The target is the H/ACA RNA-protein complex protein Gar1 from an unclassified Candidatus Bathyarchaeota.

Target sequence: MRRLNNILHMAKNGKLILRLNSDTNLKLGERIFNSKLREVGKIQDIFGPVNNPYISITPKISDPLSLVGKVVYSE

Starting nanobody, numbered sequentially along the chain: EVQLLESGGGLVQPGGSLRLSCAASGFTVSSYYMSWVRQAPGKGPEWVSGIMPGLGDTYYADSVKGRFTISRDNSKNTLYLQMNSLRAEDTAVYYCAKELNSGGSSPRSYYRGQGTLVTVSS

The two are predicted to dock like this:
């Protein structure tokens, strides 16, 4: 598991948003996990600056707002 | 045929304002991540602002937060950048950029227009 960053907010379309501190080789559809290593979503898009991109995540849990402020992980 | 036509650049004094426009054709602006990227003389490109497809959450580089506002008019298929409190460091060619693929194999690839020059000088 690779630590990504904390979830910044939920976008108006229901996606969770985080920002990386560096460039990334993450792929669309990669699984995203909470600190208990349970799958909470999948990468939907990567946008913004090349060196500090935003990541949007399609949530797979019933209360995605509960993840705001929490650190998430990729495989 | 995708086209992006930037306009609204010019010479302005520090503290002034400009509104940039990007008339788009060949695609629906609201269906894609759209952004403004600028390139100052002798420097690499710098992402300035972006707007998400659909409901349109907006994002800004720290250097422009609070001074610039990205927006779009879906009825005119046009993207805007309102630039207030302009500084000399904002001098650049400004490009409108369309993500080539929102969910495909290369989401960080962009199509851009010719750009519009903004010069901030006393």
């Amino acid at each position: 598991m690779r630590r990504l960053n904390n979830i910044l907010h939920m976008a108006k379309n229901g996606k969770l948003i985080l920002r990386l501190n560096s460039d990334t080789n993450l792929k669309l559809g990669e699984r995203i996990f909470n600190s208990k290593l349970r799958e909470v979503g999948k990468i939907q898009d990567i946008f913004g600056p090349v060196n500090n991109p935003y990541i949007s995540i399609t949530p797979k849990i019933s209360d995605p707002l509960s993840l705001v402020g929490k650190v998430v992980y990729s495989e | 045929e995708v086209q992006l036509l930037e306009s609204g650049g010019g010479l302005v004094q520090p503290g002034g304002s400009l509104r940039l426009s990007c008339a788009a054709s060949g695609f629906t602006v609201s269906s894609y991540y759209m952004s403004w990227v600028r390139q100052a003389p002798g420097k690499g490109p710098e992402w300035v602002s972006g707007i998400m497809p659909g409901l349109g959450d907006t994002y800004y580089a720290d250097s422009v937060k609070g001074r610039f506002t990205i927006s779009r008019d879906n009825s005119k298929n046009t993207l805007y950048l309102q630039m207030n409190s302009l500084r000399a460091e904002d001098t650049a060619v400004y490009y409108c950029a369309k993500e080539l693929n929102s969910g495909g194999s290369s989401p960080r690839s962009y199509y851009r227009g010719q750009g519009t020059l903004v010069t901030v000088s006393s």

All structures and binding outcomes here are predictions from a computational model, and none has been measured in an assay.

The first variant, S109N in the binder's CDR3, is expected to bind about as well as the starting design. Neither serine nor asparagine makes lasting contact with the target, so this exchange of small polar side chains probably has little to act on. The starting design remains the running best.

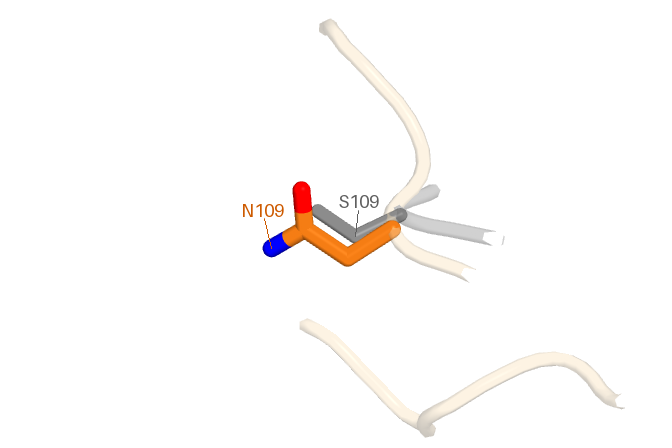
S109N, with the old side chain in gray and the new one in orange; target residues, blue in close-ups, are too distant to appear here. These views use one predicted model apiece and draw its polar contacts as dashes; the text follows the consensus of the predictions, so the two can differ.

L55W+E99I, which alters CDR2 and CDR3, is predicted to destabilize the complex greatly. In the running best, the binder's L55 rests against target K12, and its E99 lies near the like-charged target D45. Removing that repulsion seems chemically reasonable, but the variant cannot be placed reliably on the target, and the effects of its substitutions cannot be separated.

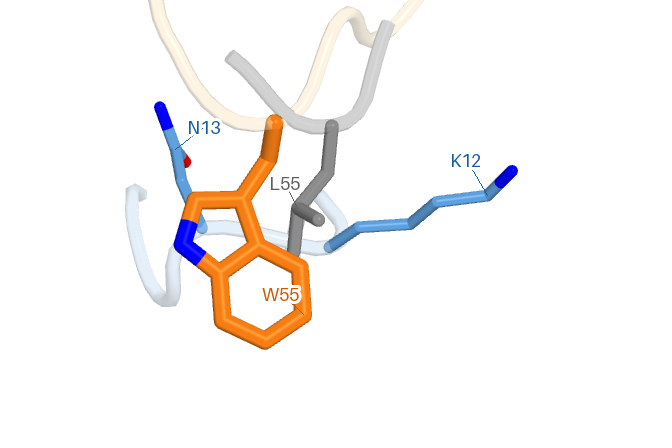
L55W beside target residues K12 and N13.

With L55N alone, the nanobody is expected to be a far weaker binder. No dependable binding arrangement emerges, so there are no new contacts to inspect. Leucine can lie against the hydrocarbon stretch of a lysine, and polar asparagine may be a poorer partner for target K12.

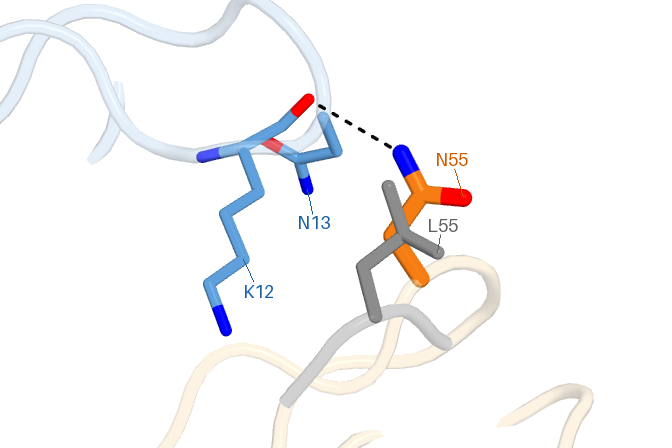
L55N, shown with target K12 and N13.

The CDR2 pair L55T+Y59I is predicted to destabilize the complex severely. Besides changing the neighbor of target K12, it removes a tyrosine that hydrogen-bonds to target H9 and nestles among H9, I17, F47 and Y54. Isoleucine has neither the ring nor the hydroxyl. The variant's placement is uncertain, and either substitution could be responsible.

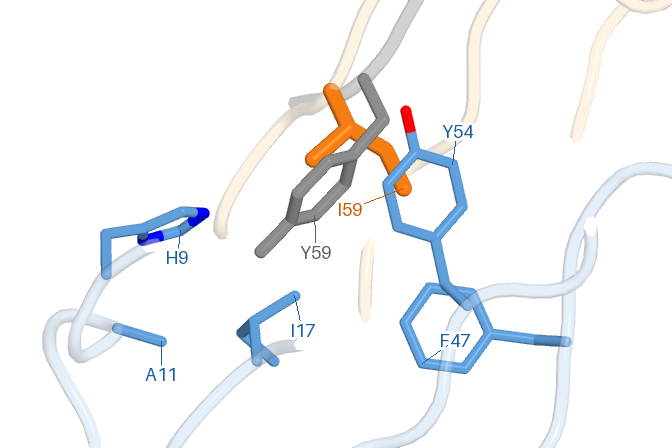
Y59I among target H9, A11, I17, F47 and Y54.

D57Y, also in CDR2, is expected to give a much weaker binder. The aspartate sits against target A11 and K12 and hydrogen-bonds to the K12 backbone, whereas the tyrosine variant finds no convincing fit. A short carboxylate is well suited to accepting a backbone hydrogen bond, and a long aromatic side chain probably cannot reproduce that geometry.

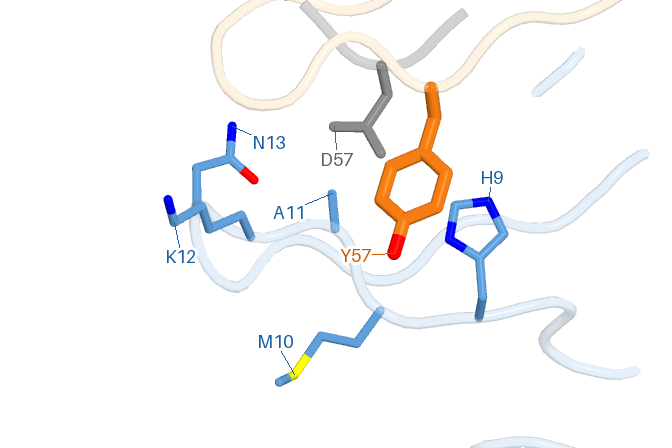
D57Y alongside the target stretch from H9 to N13.

L55G+S105I, spanning CDR2 and CDR3, is predicted to stabilize the complex. Where leucine leaned on target K12, glycine only grazes K12 and N13, and binder position 105 has no persistent contact before or after. Nearby, the backbone of binder P53 gains a hydrogen bond to target N13, while binder M52 loses touch with target I17. Glycine's flexibility may let CDR2 settle differently, although this variant does not isolate it. Both substitutions enter the running best.

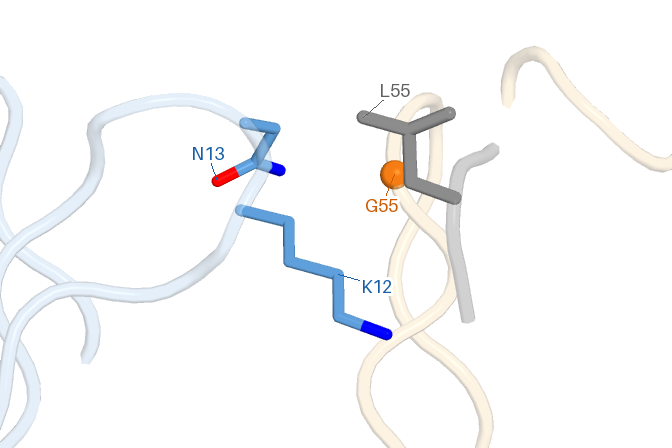
L55G next to target K12 and N13.

Y59V in CDR2 is expected to make the nanobody a far weaker binder. The modelled complex becomes unreliable once the tyrosine is gone. Valine is hydrophobic, but it is probably too short to cover target I17, F47 and Y54, and its side chain cannot hydrogen-bond to H9.

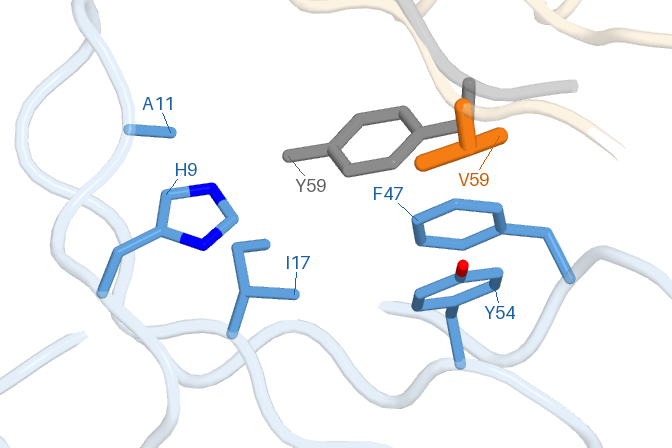
Y59V with target H9, A11, I17, F47 and Y54.

D57Y, now made on the design carrying G55 and I105, is predicted to destabilize the complex sharply. The aspartate holds the same contacts with target A11 and K12 as before, and its replacement again leaves the binding arrangement unresolved. A nearby glycine apparently does not make the loop tolerant of tyrosine here.

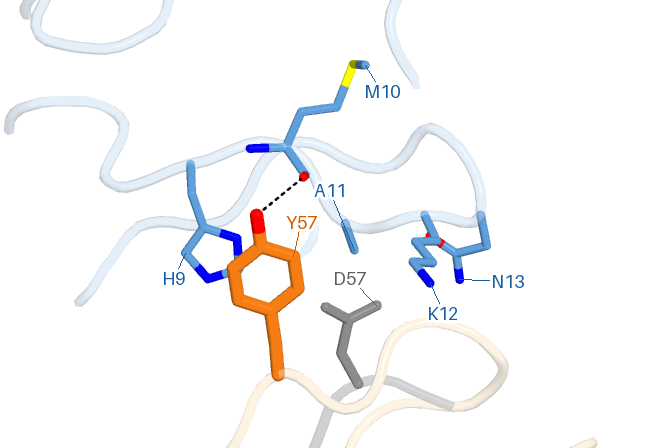
D57Y near target H9, M10, A11, K12 and N13.

The CDR3 substitution N101Y leaves the predicted stability of the complex essentially unchanged. Asparagine only brushes target L28, while tyrosine lies against target I46. An added hydrophobic contact does not necessarily improve a design, and the contacts do not reveal what offsets this one. The running best keeps N101.

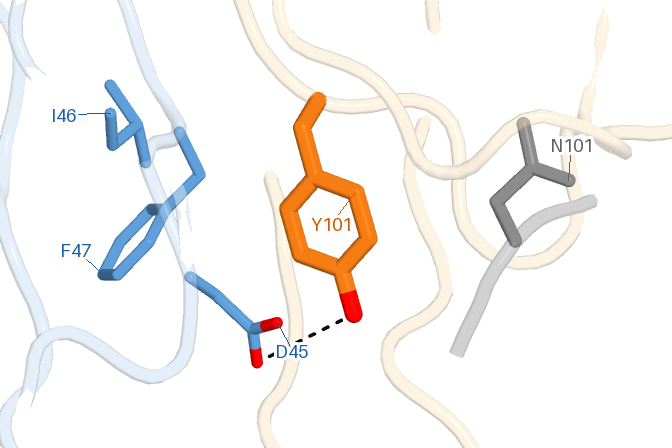
N101Y with target D45, I46 and F47, the old binder overlaid on the new pose.

With P53L in CDR2, the nanobody is expected to be about as strong a binder as the running best. Both proline and leucine hydrogen-bond to target N13 through their backbone, which plausibly explains why swapping the side chain matters little. The substitution is not carried forward.

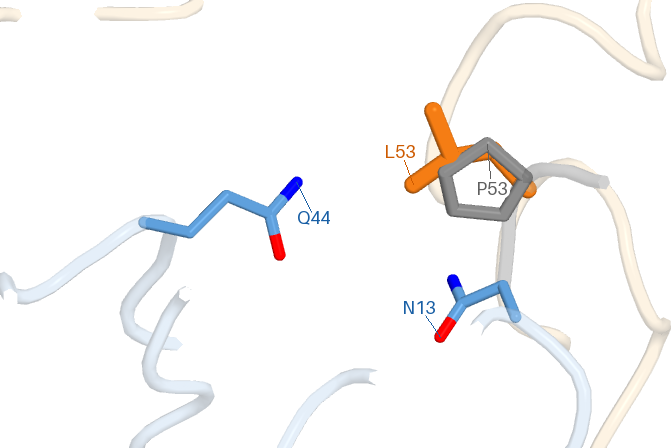
P53L beside target N13 and Q44.

G103E in CDR3 is expected to yield a stronger binder. Glycine makes only glancing contact with target L28, and glutamate is similarly light against L28 and G29. These contacts do not explain the gain, though replacing a glycine can restrict a loop's motion and an added charge can act at a distance. E103 joins the running best.

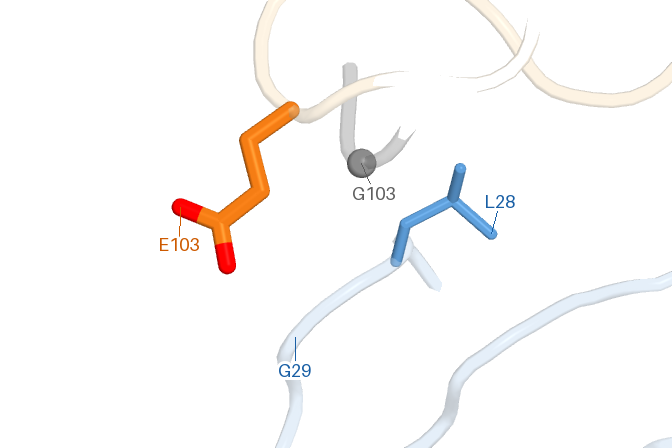
G103E near target L28 and G29.

M52S+R108I, in CDR2 and CDR3, is predicted to destabilize the complex by a wide margin. In the running best, binder M52 contacts target K15 and F47, and binder R108 lies against target I46. Serine gives up nonpolar surface, and isoleucine gives up both reach and charge. With no trustworthy model of the variant's interface, neither loss can be singled out.

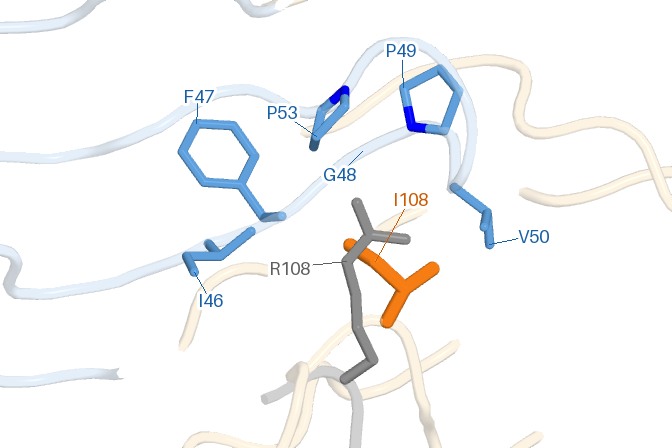
R108I with target residues I46 through V50 and P53.

Y33M in CDR1 is predicted to stabilize the complex. Methionine rests on target F47, as tyrosine did, while binder M52 shifts from target F47 to I17. A slimmer, flexible side chain may let the two binder residues share this hydrophobic strand surface more comfortably. The variant becomes the running best.

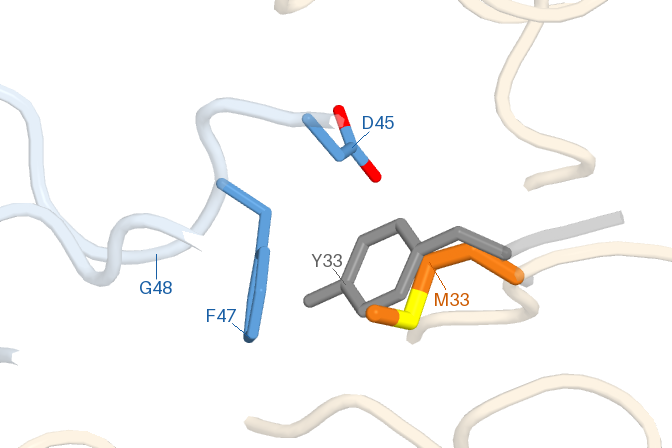
Y33M beside target D45, F47 and G48.

The CDR2 variant G55W is expected to be a much weaker binder. Glycine scarcely reaches target K12, whereas tryptophan presses against K12 and N13, and the binder's framework residue W47 gains contact with target Y54. The added contacts do not account for the loss. One possibility is that so large a ring hinders the loop shape that glycine permits.

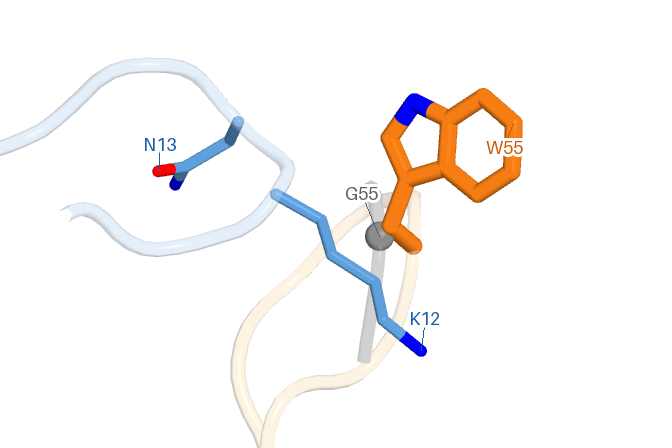
G55W with target K12 and N13.

For M52L+D57Y, both in CDR2, the prediction is a greatly destabilized complex. Leucine contacts target F47 where methionine contacted I17. Tyrosine keeps contact with target A11 and K12 and reaches H9, but it hydrogen-bonds to the backbone of M10 instead of K12. The result agrees with D57Y alone and suggests that the new bond is no substitute for the old, though M52L may also contribute.

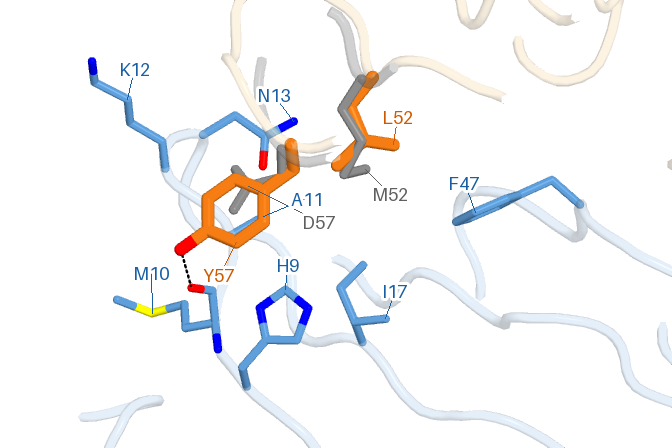
M52L+D57Y with target H9 through N13, I17 and F47.

Y59Q in CDR2 is expected to produce a far weaker binder. Glutamine still meets target F47 and Y54 but loses I17 and H9, including the hydrogen bond. Taken with Y59V, this suggests that neither hydrophobicity nor a polar tip is enough, and that the site favors tyrosine's combination of a broad ring and a hydroxyl.

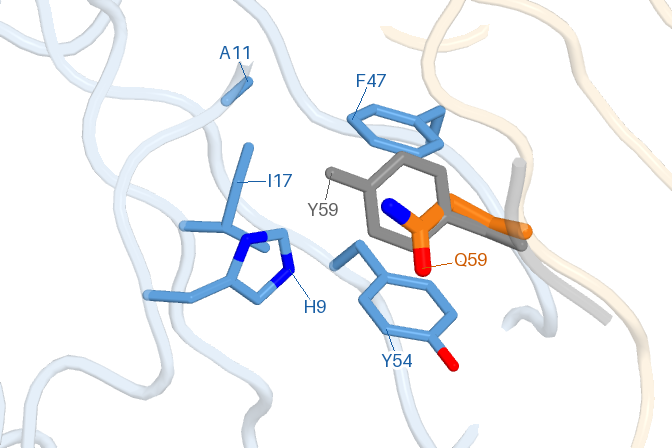
Y59Q amid target H9, A11, I17, F47 and Y54.

I105S, which restores the original CDR3 residue, is predicted to stabilize the complex. Isoleucine skims target L28, and serine skims K27 and L28, so the larger changes lie elsewhere. Binder E103 forms a salt bridge with target K42, binder N101 settles against target L28, and binder M52 reaches target K15. In exchange, binder P107 leaves target L28, and binder R108 loses a salt bridge to target D23.

The smaller, polar residue may allow CDR3 to seat itself better, and it is kept in the running best. This also hints that L55G drove the gain from L55G+S105I, although the surrounding sequence has since changed.

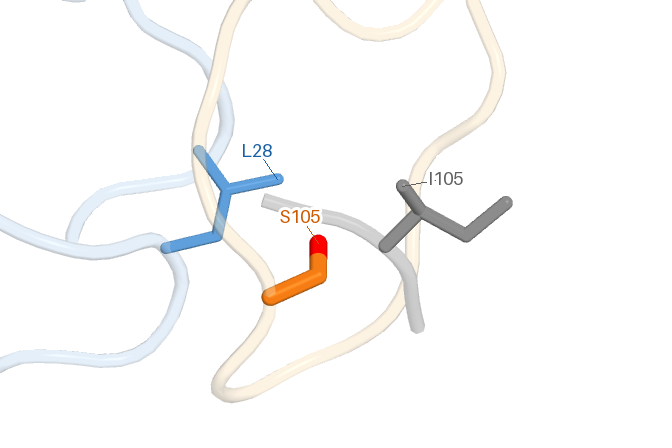
I105S near target L28, with the old binder superimposed on the new pose.

G55A+D57I in CDR2 is expected to make a much weaker binder. Alanine retains only a faint contact with target K12, where glycine also grazed N13. Isoleucine lies against target A11, K12 and N13, but its side chain cannot hydrogen-bond to the K12 backbone. The bond from binder P53 to target N13 disappears too, and binder M52 trades target K15 and I17 for F47. The loop appears to lose its polar anchoring, through either substitution or both.

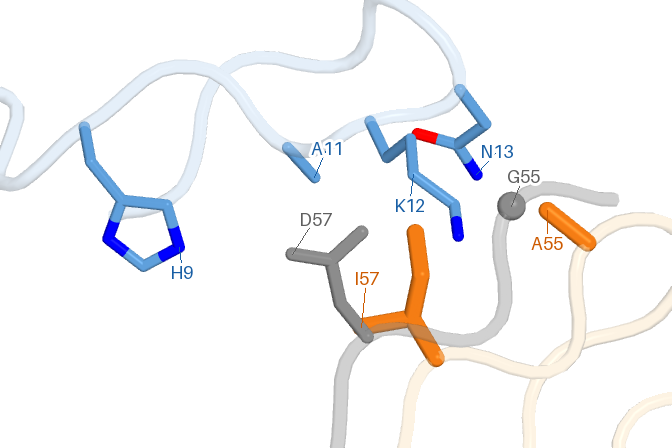
G55A+D57I beside target H9, A11, K12 and N13.

The best design overall carries Y33M+L55G+G103E and is expected to be a far stronger binder than the starting nanobody, with a confidently modelled interface.

Final sequence: EVQLLESGGGLVQPGGSLRLSCAASGFTVSSYMMSWVRQAPGKGPEWVSGIMPGGGDTYYADSVKGRFTISRDNSKNTLYLQMNSLRAEDTAVYYCAKELNSEGSSPRSYYRGQGTLVTVSS

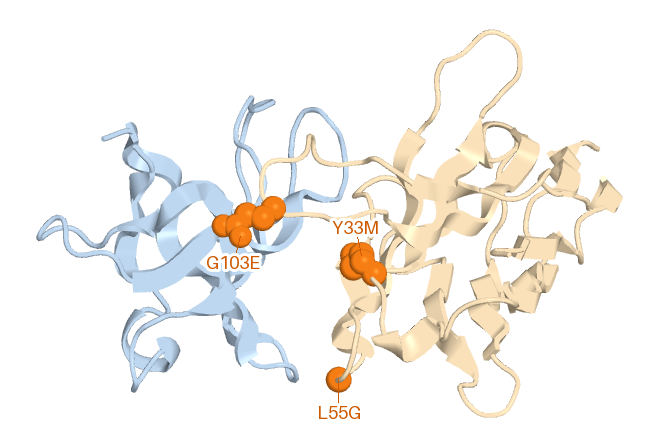
The whole final complex, with the target in pale blue, the binder in pale orange and the side chains that differ from the start as orange spheres.

Against Gar1, the predictions favor a binder that covers the hydrophobic strand surface formed by target I17, F47 and Y54. Binder position 59 is best served by tyrosine, which spans that surface and hydrogen-bonds to target H9. Methionine is preferred to tyrosine at binder position 33, over target F47. Binder M52 and W47 extend the nonpolar contact, although M52 is changed only in pairs and W47 is untested.

At the target's K12 and N13 loop, the predictions favor precise hydrogen bonds over bulk. That means aspartate at binder position 57, glycine at 55, and a backbone at 53 that can reach target N13, with either proline or leucine as its side chain. In CDR3, they favor glutamate at 103, within reach of target K42, and a small serine at 105 near target K27 and L28.

The changes to avoid, as modelled, are valine or glutamine at binder position 59, tyrosine at 57, and tryptophan or asparagine at 55, while N101Y and S109N offer no evident benefit. Extra contact alone is a poor guide on this target, and the favored designs preserve the tyrosine anchor at 59 and the backbone hydrogen bonds around CDR2.